# Reading a nanobody interface, mutation by mutation

Our target was a DUF4160 domain-containing protein.

Target sequence: MPTVLRVGGYRFFFYSMEGNEPSHIHVESGENVAKYWLEPVSLAMNDGFRSHELTKLRMLVIEHKNTFREAWDAHFGS

Starting nanobody, numbered sequentially along the chain: EVQLVESGGGLVQAGESLRLSCAASGSIASAIAVGWYRQPPGKQREGVAAIYRKGATEYAESVKGRFAISKANAKNTVYLQMNSLRPEDTAVYYCKVATRYREYWGQGTQVTVSS

Co-folded model of the target and the binder:
Amino acid sequence: MPTVLRVGGYRFFFYSMEGNEPSHIHVESGENVAKYWLEPVSLAMNDGFRSHELTKLRMLVIEHKNTFREAWDAHFGS
Amino acid sequence: EVQLVESGGGLVQAGESLRLSCAASGSIASAIAVGWYRQPPGKQREGVAAIYRKGATEYAESVKGRFAISKANAKNTVYLQMNSLRPEDTAVYYCKVATRYREYWGQGTQVTVSS
Repeated sequence: MPTVLRVGGYRFFFYSMEGNEPSHIHVESGENVAKYWLEPVSLAMNDGFRSHELTKLRMLVIEHKNTFREAWDAHFGS
Repeated sequence: EVQLVESGGGLVQAGESLRLSCAASGSIASAIAVGWYRQPPGKQREGVAAIYRKGATEYAESVKGRFAISKANAKNTVYLQMNSLRPEDTAVYYCKVATRYREYWGQGTQVTVSS
């Protein structure tokens, strides 16, 4: 599983094989994980994060969207 | 290291049900996610269902309301209940376990739905 970014105790990653899903990014911290779509940025799944954390995570995903999309395209588009 | 063995596939008629099982050789309690993927004939592998450590689930739009994923951590087993099967559900179904370190795949079980 490629790690794309680590910031503020959060690890942003994607799986090595995702099938035909639209571009997205997973984020974990401790035992919690969430998934965000990238186009446009929106919450796809939450497993344990509280709402204030989800707001912070959405802002981080928006901030780093280009990094996540470039990593996605490099892994799945090649 | 985790080995995954799928079972429960077979030939059924449209409208019938099947239940797939995926037995893991090691603990799945600490896995980030466990799930089912499928590869229809001549198509790319696609996600079907996933269940996360704390119980959140995801489903492909084409299977929502018909399929249900579950897990039994004490048995290290993941299940997929497939109801109201359609010919387009015909595929090889694969179990996947994702830990923080690795992604593990089963070898697949064939599901064939005839009209």

All structures and effects here came from comparing computer-predicted interfaces, not from measurements.

## 1. R53Y + A98R

We began with the starting nanobody as our baseline. Its Arg53, in CDR2, made a backbone hydrogen bond to target Asp47, and its Ala98, in CDR3, rested against target Tyr15. Predicted binding was much weaker. The candidate could not be placed reliably on the target, so neither mutation could be singled out.

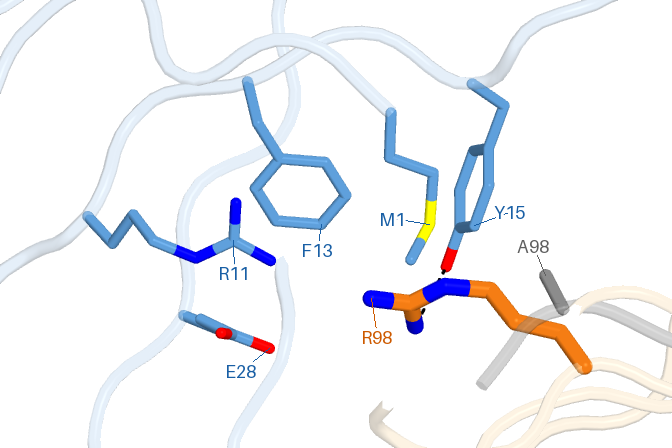
A98R near target Arg11, Phe13 and Tyr15, with the old side chain gray, the new one orange and target residues blue. In every panel, a dashed line is a polar contact in that particular model; only those that persist from model to model count as bonds in the text.

## 2. A33R

Over in CDR1, Ala33 only grazed target Tyr15. Arginine here was predicted to be beneficial, and the candidate became the baseline. Arg33 packed against Tyr15 and formed a salt bridge with target Glu18, so length and positive charge probably both helped. Binder Tyr37 also gained a hydrogen bond to Glu18, and binder Lys96 one to the backbone of target Ser16.

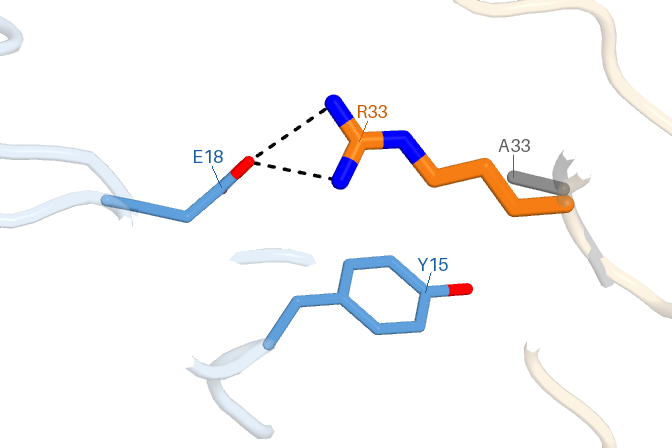
A33R with target Tyr15 and Glu18.

## 3. A56H

Back in CDR2, Ala56 lay against target Met45 and Asp47, hydrogen bonding to the latter through the backbone. Histidine was predicted to be strongly deleterious. It kept only the Met45 contact, and neighboring Gly55 lost its own bond to Asp47. The ring may have pushed the loop out of place.

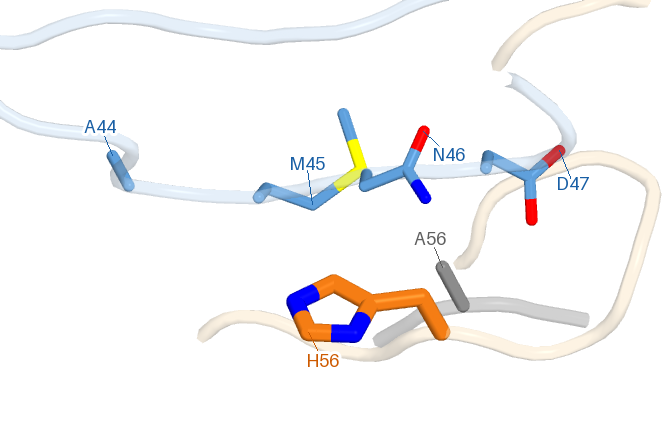
A56H with target Met45, Asn46 and Asp47.

## 4. Y52M + R53Y

Tyr52 of CDR2 hydrogen bonded to target His26 and packed against it, along with Val33, Met45 and Asp47. Binder Arg53 now just brushed target Glu31 and Asp47. The pair gave weaker predicted binding. Tyr53 bonded to both acidic residues, but Met52, with no ring or hydroxyl, lost His26. That loss was a plausible cost, though it was not isolated.

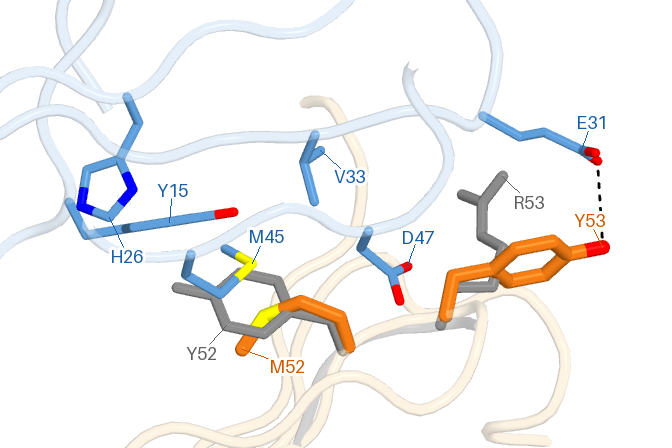
Y52M + R53Y with target His26, Glu31, Val33, Met45 and Asp47.

## 5. K54Y + K96Q

Lys54, in CDR2, touched target Glu31 and Asp47, with a hydrogen bond to Asn32 and a backbone bond to Asp47. Lys96, in CDR3, bonded to the backbone of target Ser16. This candidate was predicted to be neutral, and the baseline stayed. Tyr54 traded the Asn32 bond for one to Glu31, while Gln96 lost Ser16. Gains and losses may have canceled.

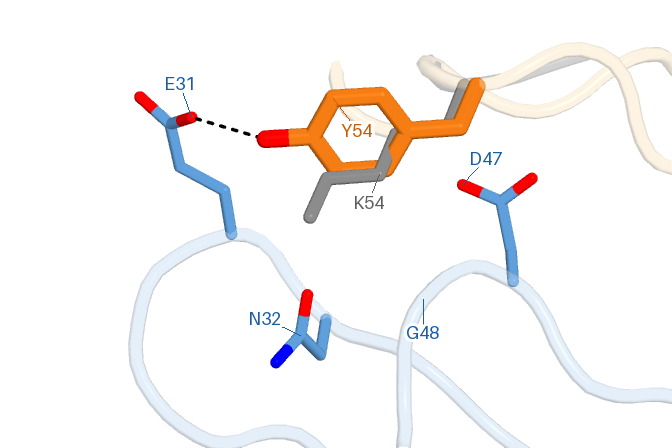
K54Y with target Glu31, Asn32 and Asp47.

## 6. K54H + T57K

Here Lys54 was replaced again, at its place beside target Glu31, Asn32 and Asp47, together with CDR2's Thr57, which had no consistent target contact. Predicted binding was stronger, and both mutations entered the baseline.

His54 bonded to the backbone of Glu31 and held on to Asp47, while binder Arg53 engaged both. Lys57 made no lasting contact. Histidine may have fitted the loop better, or lysine may have offered distant attraction to this acidic patch; we could not separate them.

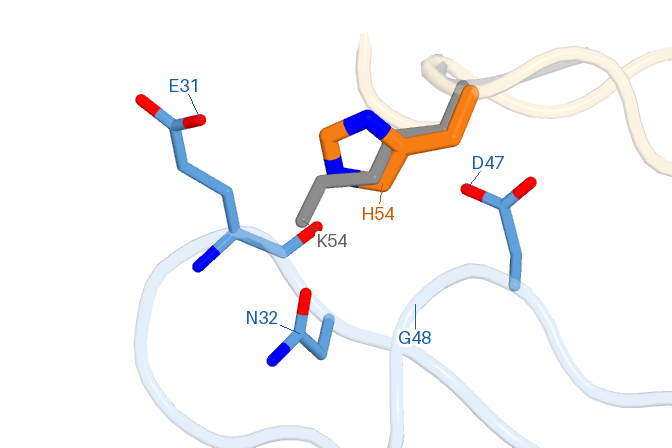
K54H with target Glu31, Asn32 and Asp47.

## 7. E58Y + K96W

Glu58, in CDR2, formed a salt bridge with target Lys35 and touched Met45, while binder Lys96 still bonded to target Ser16. Two aromatics in their place were predicted to be highly deleterious. No dependable complex emerged. Tyrosine could not supply the charge pair and tryptophan added bulk, so either might have been responsible.

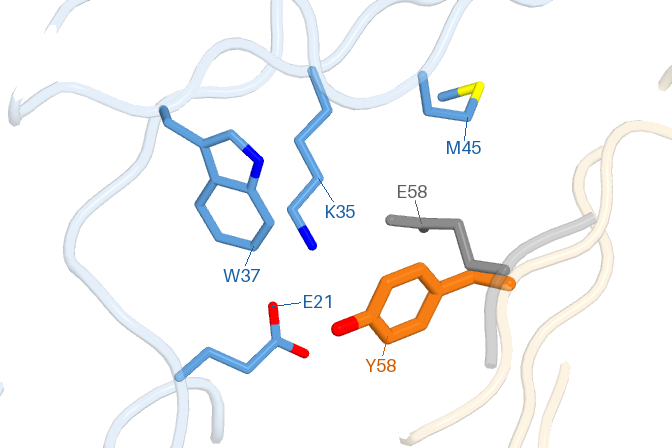
E58Y with target Lys35, Trp37 and Met45.

## 8. R53Y + G55S

By now Arg53 had a salt bridge to target Glu31, and both it and Gly55 made backbone bonds to target Asp47. Predicted binding became far weaker, with the binding position left uncertain. Tyr53 had allowed a defined complex in candidate 4, so perhaps the loop needed glycine's backbone freedom. But the newer salt bridge was also at stake.

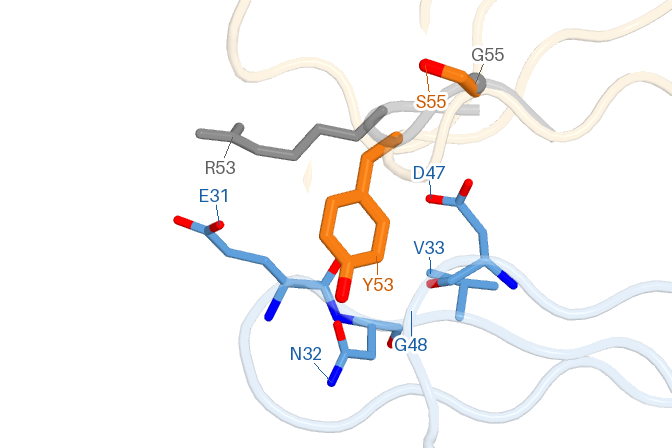
R53Y + G55S overlaid on the baseline pose, with target Glu31, Asn32 and Asp47.

## 9. R33V + H54R

Arg33 spanned target Tyr15 and Glu18, and His54 bonded to target Glu31 and Asp47. Changing both was predicted to be deleterious. Val33 kept Tyr15 but lost Glu18, as did binder Tyr37. Arg54 formed a salt bridge to Glu31, but its neighbor Arg53 lost one. So the likely picture was one charge pair relocated and another forfeited.

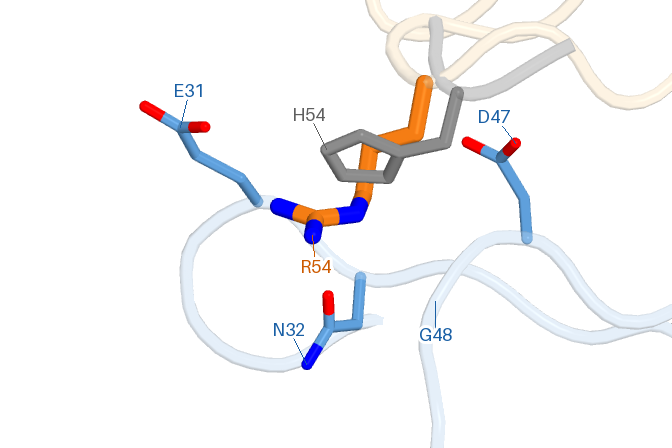
H54R with target Glu31, Asn32 and Asp47.

## 10. R33I

Now Arg33, with its contacts to target Tyr15 and Glu18, was changed alone. With isoleucine, predicted binding was weaker. Packing on Tyr15 survived, but the salt bridge vanished, along with the bonds from binder Tyr37 to Glu18 and binder Lys96 to target Ser16. Hydrophobic contact apparently could not replace that polar network.

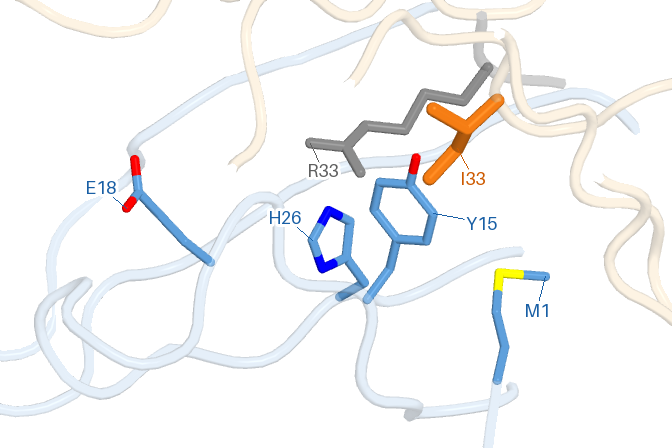
R33I with target Tyr15 and Glu18.

## 11. A56Y

We returned to Ala56, nestled against target Met45 and Asp47. A strongly deleterious effect was predicted for tyrosine. It kept alanine's contacts, but binder Arg53 lost its backbone bond to Asp47 and binder Glu58 lost Met45. As with histidine, extra bulk seemed to disturb the neighbors.

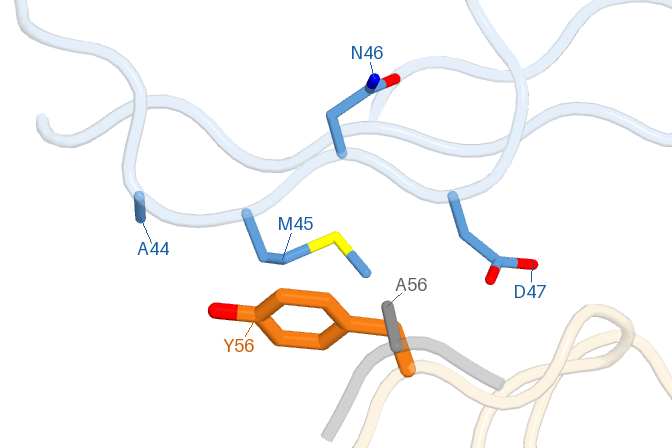
A56Y with target Met45, Asn46 and Asp47.

## 12. I32R

Ile32, in CDR1, packed against target Val33. Arginine gave stronger predicted binding and was carried into the baseline. It left Val33 for a salt bridge with target Glu28 and a hydrogen bond to the backbone of Gly30. Notice the parallel with position 33: reaching an acidic partner seemed worth more than a small hydrophobic contact.

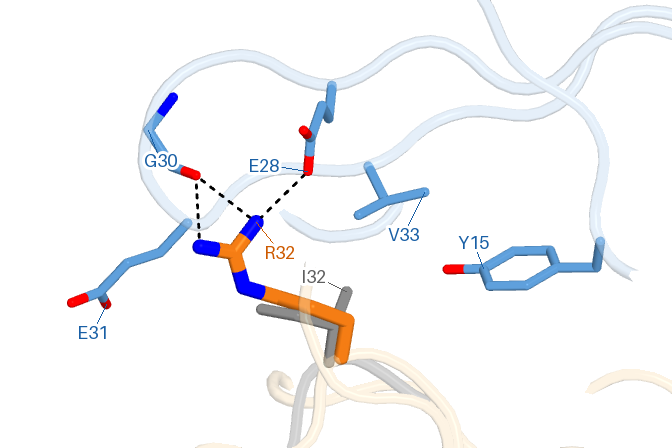
I32R with target Glu28, Gly30 and Val33.

## 13. R33A

This mutation restored the original alanine. Arg33 still contacted target Tyr15 and Glu18, though it now also sat near the like charge of target Lys35. The reversal was predicted to be severely deleterious, and no trustworthy placement was found. The arginine's contacts presumably outweighed any repulsion, although that did not explain why the starting nanobody had managed with alanine.

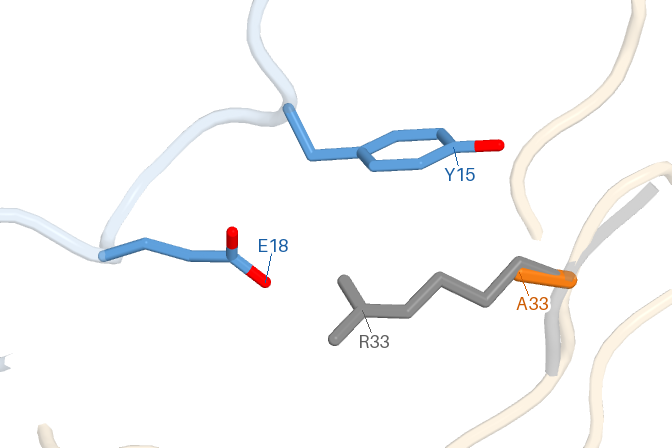
R33A overlaid on the baseline pose, with target Tyr15 and Glu18.

## 14. H54Y + G55Y

His54 lay against target Glu31 and Asp47, and shared with Gly55 the backbone bonding to Asp47. With two tyrosines, predicted binding was much weaker and the complex was poorly defined. Candidate 5 had accommodated Tyr54, which pointed toward the loss of glycine, though in a different background.

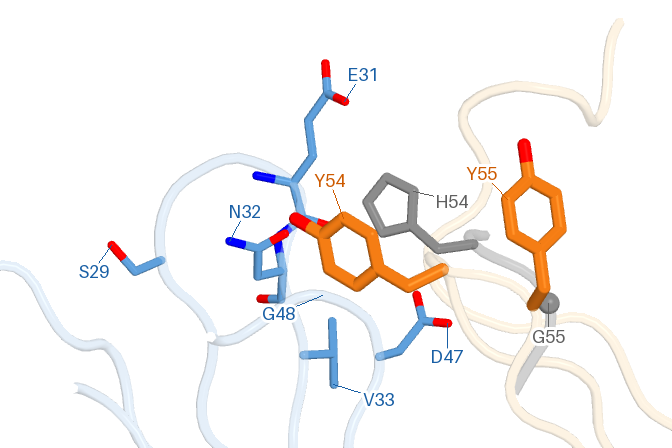
H54Y + G55Y overlaid on the baseline pose, with target Glu31, Asn32 and Asp47.

## 15. E103D

In CDR3, Glu103 touched target Met1 and hydrogen bonded to both the side chain and backbone of Ser16. Shortening it by one carbon was predicted to be highly deleterious. Asp103 held no stable contact, and binder Arg100 lost a backbone bond to target Arg11. The charge was the same, so reach probably mattered.

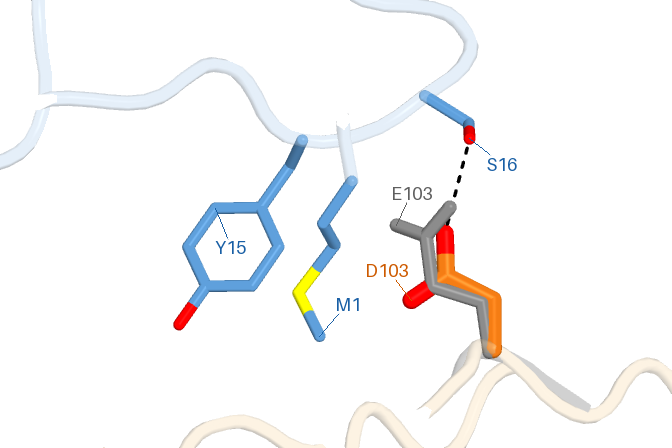
E103D with target Met1, Tyr15 and Ser16.

## 16. R33A + Y101S

This candidate removed Arg33, the partner of target Tyr15 and Glu18, and CDR3's Tyr101, which leaned on target Arg11. Predicted binding was far weaker, with no reliable docking position. R33A alone had done the same, so we learned little about Tyr101.

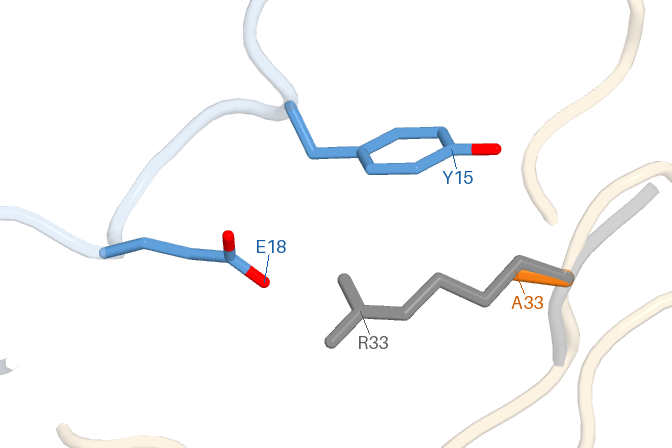
R33A overlaid on the baseline pose, with target Tyr15 and Glu18.

## 17. Y52F + E103H

Tyr52 bonded to target His26 and packed against Val33, Met45 and Asp47, while Glu103 held target Ser16 and Met1. Together, the mutations were predicted to be strongly deleterious, leaving the complex unresolved. Phenylalanine lacked the hydroxyl and histidine lacked the carboxylate, so hydrogen bonds at either site could have been the cost.

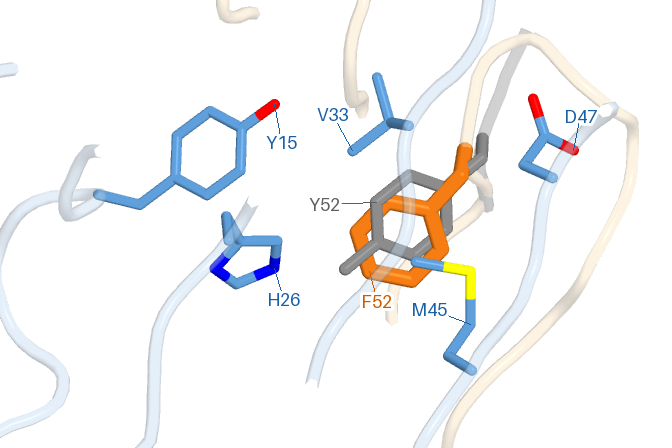
Y52F overlaid on the baseline pose, with target His26, Val33 and Met45.

## 18. A56R

Here arginine replaced Ala56, which sat against target Met45 and the acidic Asp47. Predicted binding was much weaker. Arg56 kept the same contacts and formed no salt bridge, so the contacts did not explain the drop. Size was the common thread with histidine and tyrosine.

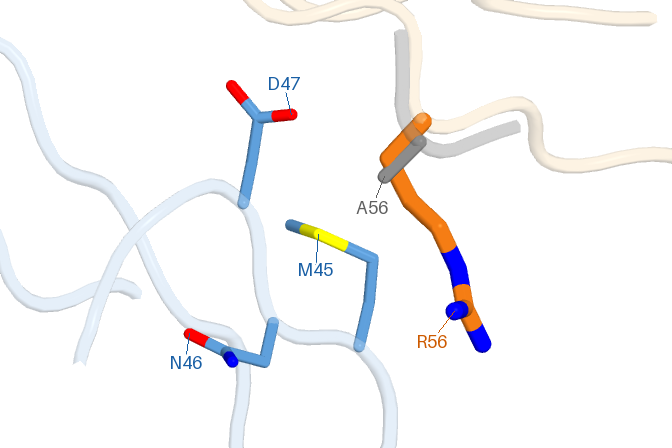
A56R with target Met45, Asn46 and Asp47.

## 19. E103L

Leucine took the place of Glu103, which touched target Met1 and bonded to Ser16. The prediction was a strongly deleterious effect. Leu103 retained Met1 but lost Ser16, and binder Arg100 again lost its bond to target Arg11. Taken with aspartate, this suggested a need for both length and a hydrogen-bonding tip.

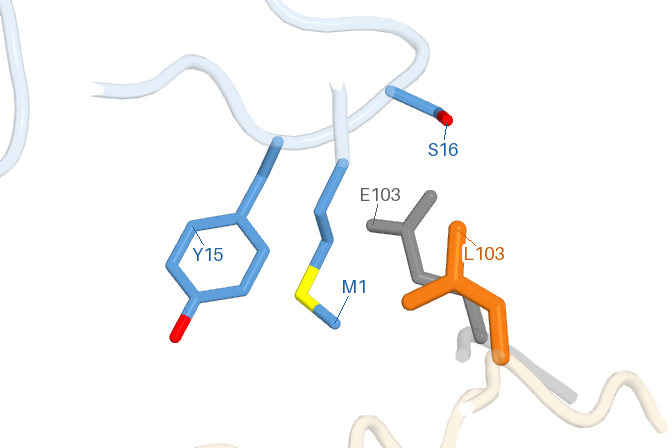
E103L with target Met1, Tyr15 and Ser16.

## What this target wants from a binder

The best design was candidate 12, carrying I32R + A33R + K54H + T57K. Its interface was modelled with confidence, and its predicted binding was far stronger than at the start.

Final sequence: EVQLVESGGGLVQAGESLRLSCAASGSIASARRVGWYRQPPGKQREGVAAIYRHGAKEYAESVKGRFAISKANAKNTVYLQMNSLRPEDTAVYYCKVATRYREYWGQGTQVTVSS

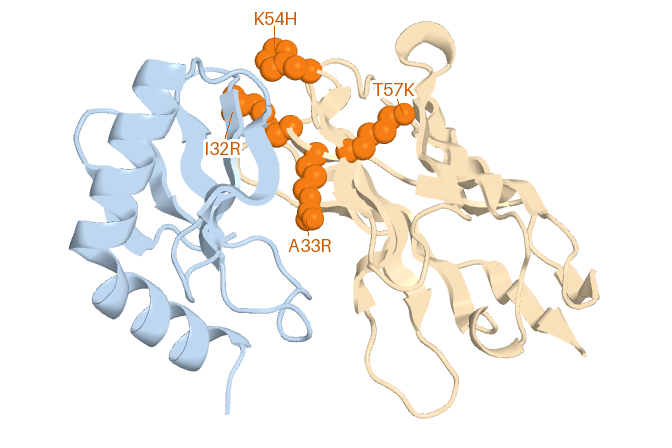
The final complex, with the target pale blue, the binder pale orange and side chains that differ from the start as orange spheres.

So what did the predictions favor? In CDR1, they favored long, positive side chains: Arg32 reaching target Glu28, and Arg33 lying against target Tyr15 while pairing with Glu18. In CDR3, they favored Glu103, long and polar enough to hold target Ser16.

In CDR2, they favored a compact loop bonded through its backbone to target Asp47, with a small alanine at 56 and probably glycine at 55. His54 and Lys57 were beneficial as a pair. Binder Tyr52, Arg53 and Glu58, facing target His26, Glu31 and Lys35 respectively, looked worth keeping, though none was changed alone.

The predictions argued against bulk at binder position 56, small or hydrophobic residues at 33, and a shorter or nonpolar side chain at 103. Even near the target's acidic residues, arginine was favored only where it both fitted and added a charge pair.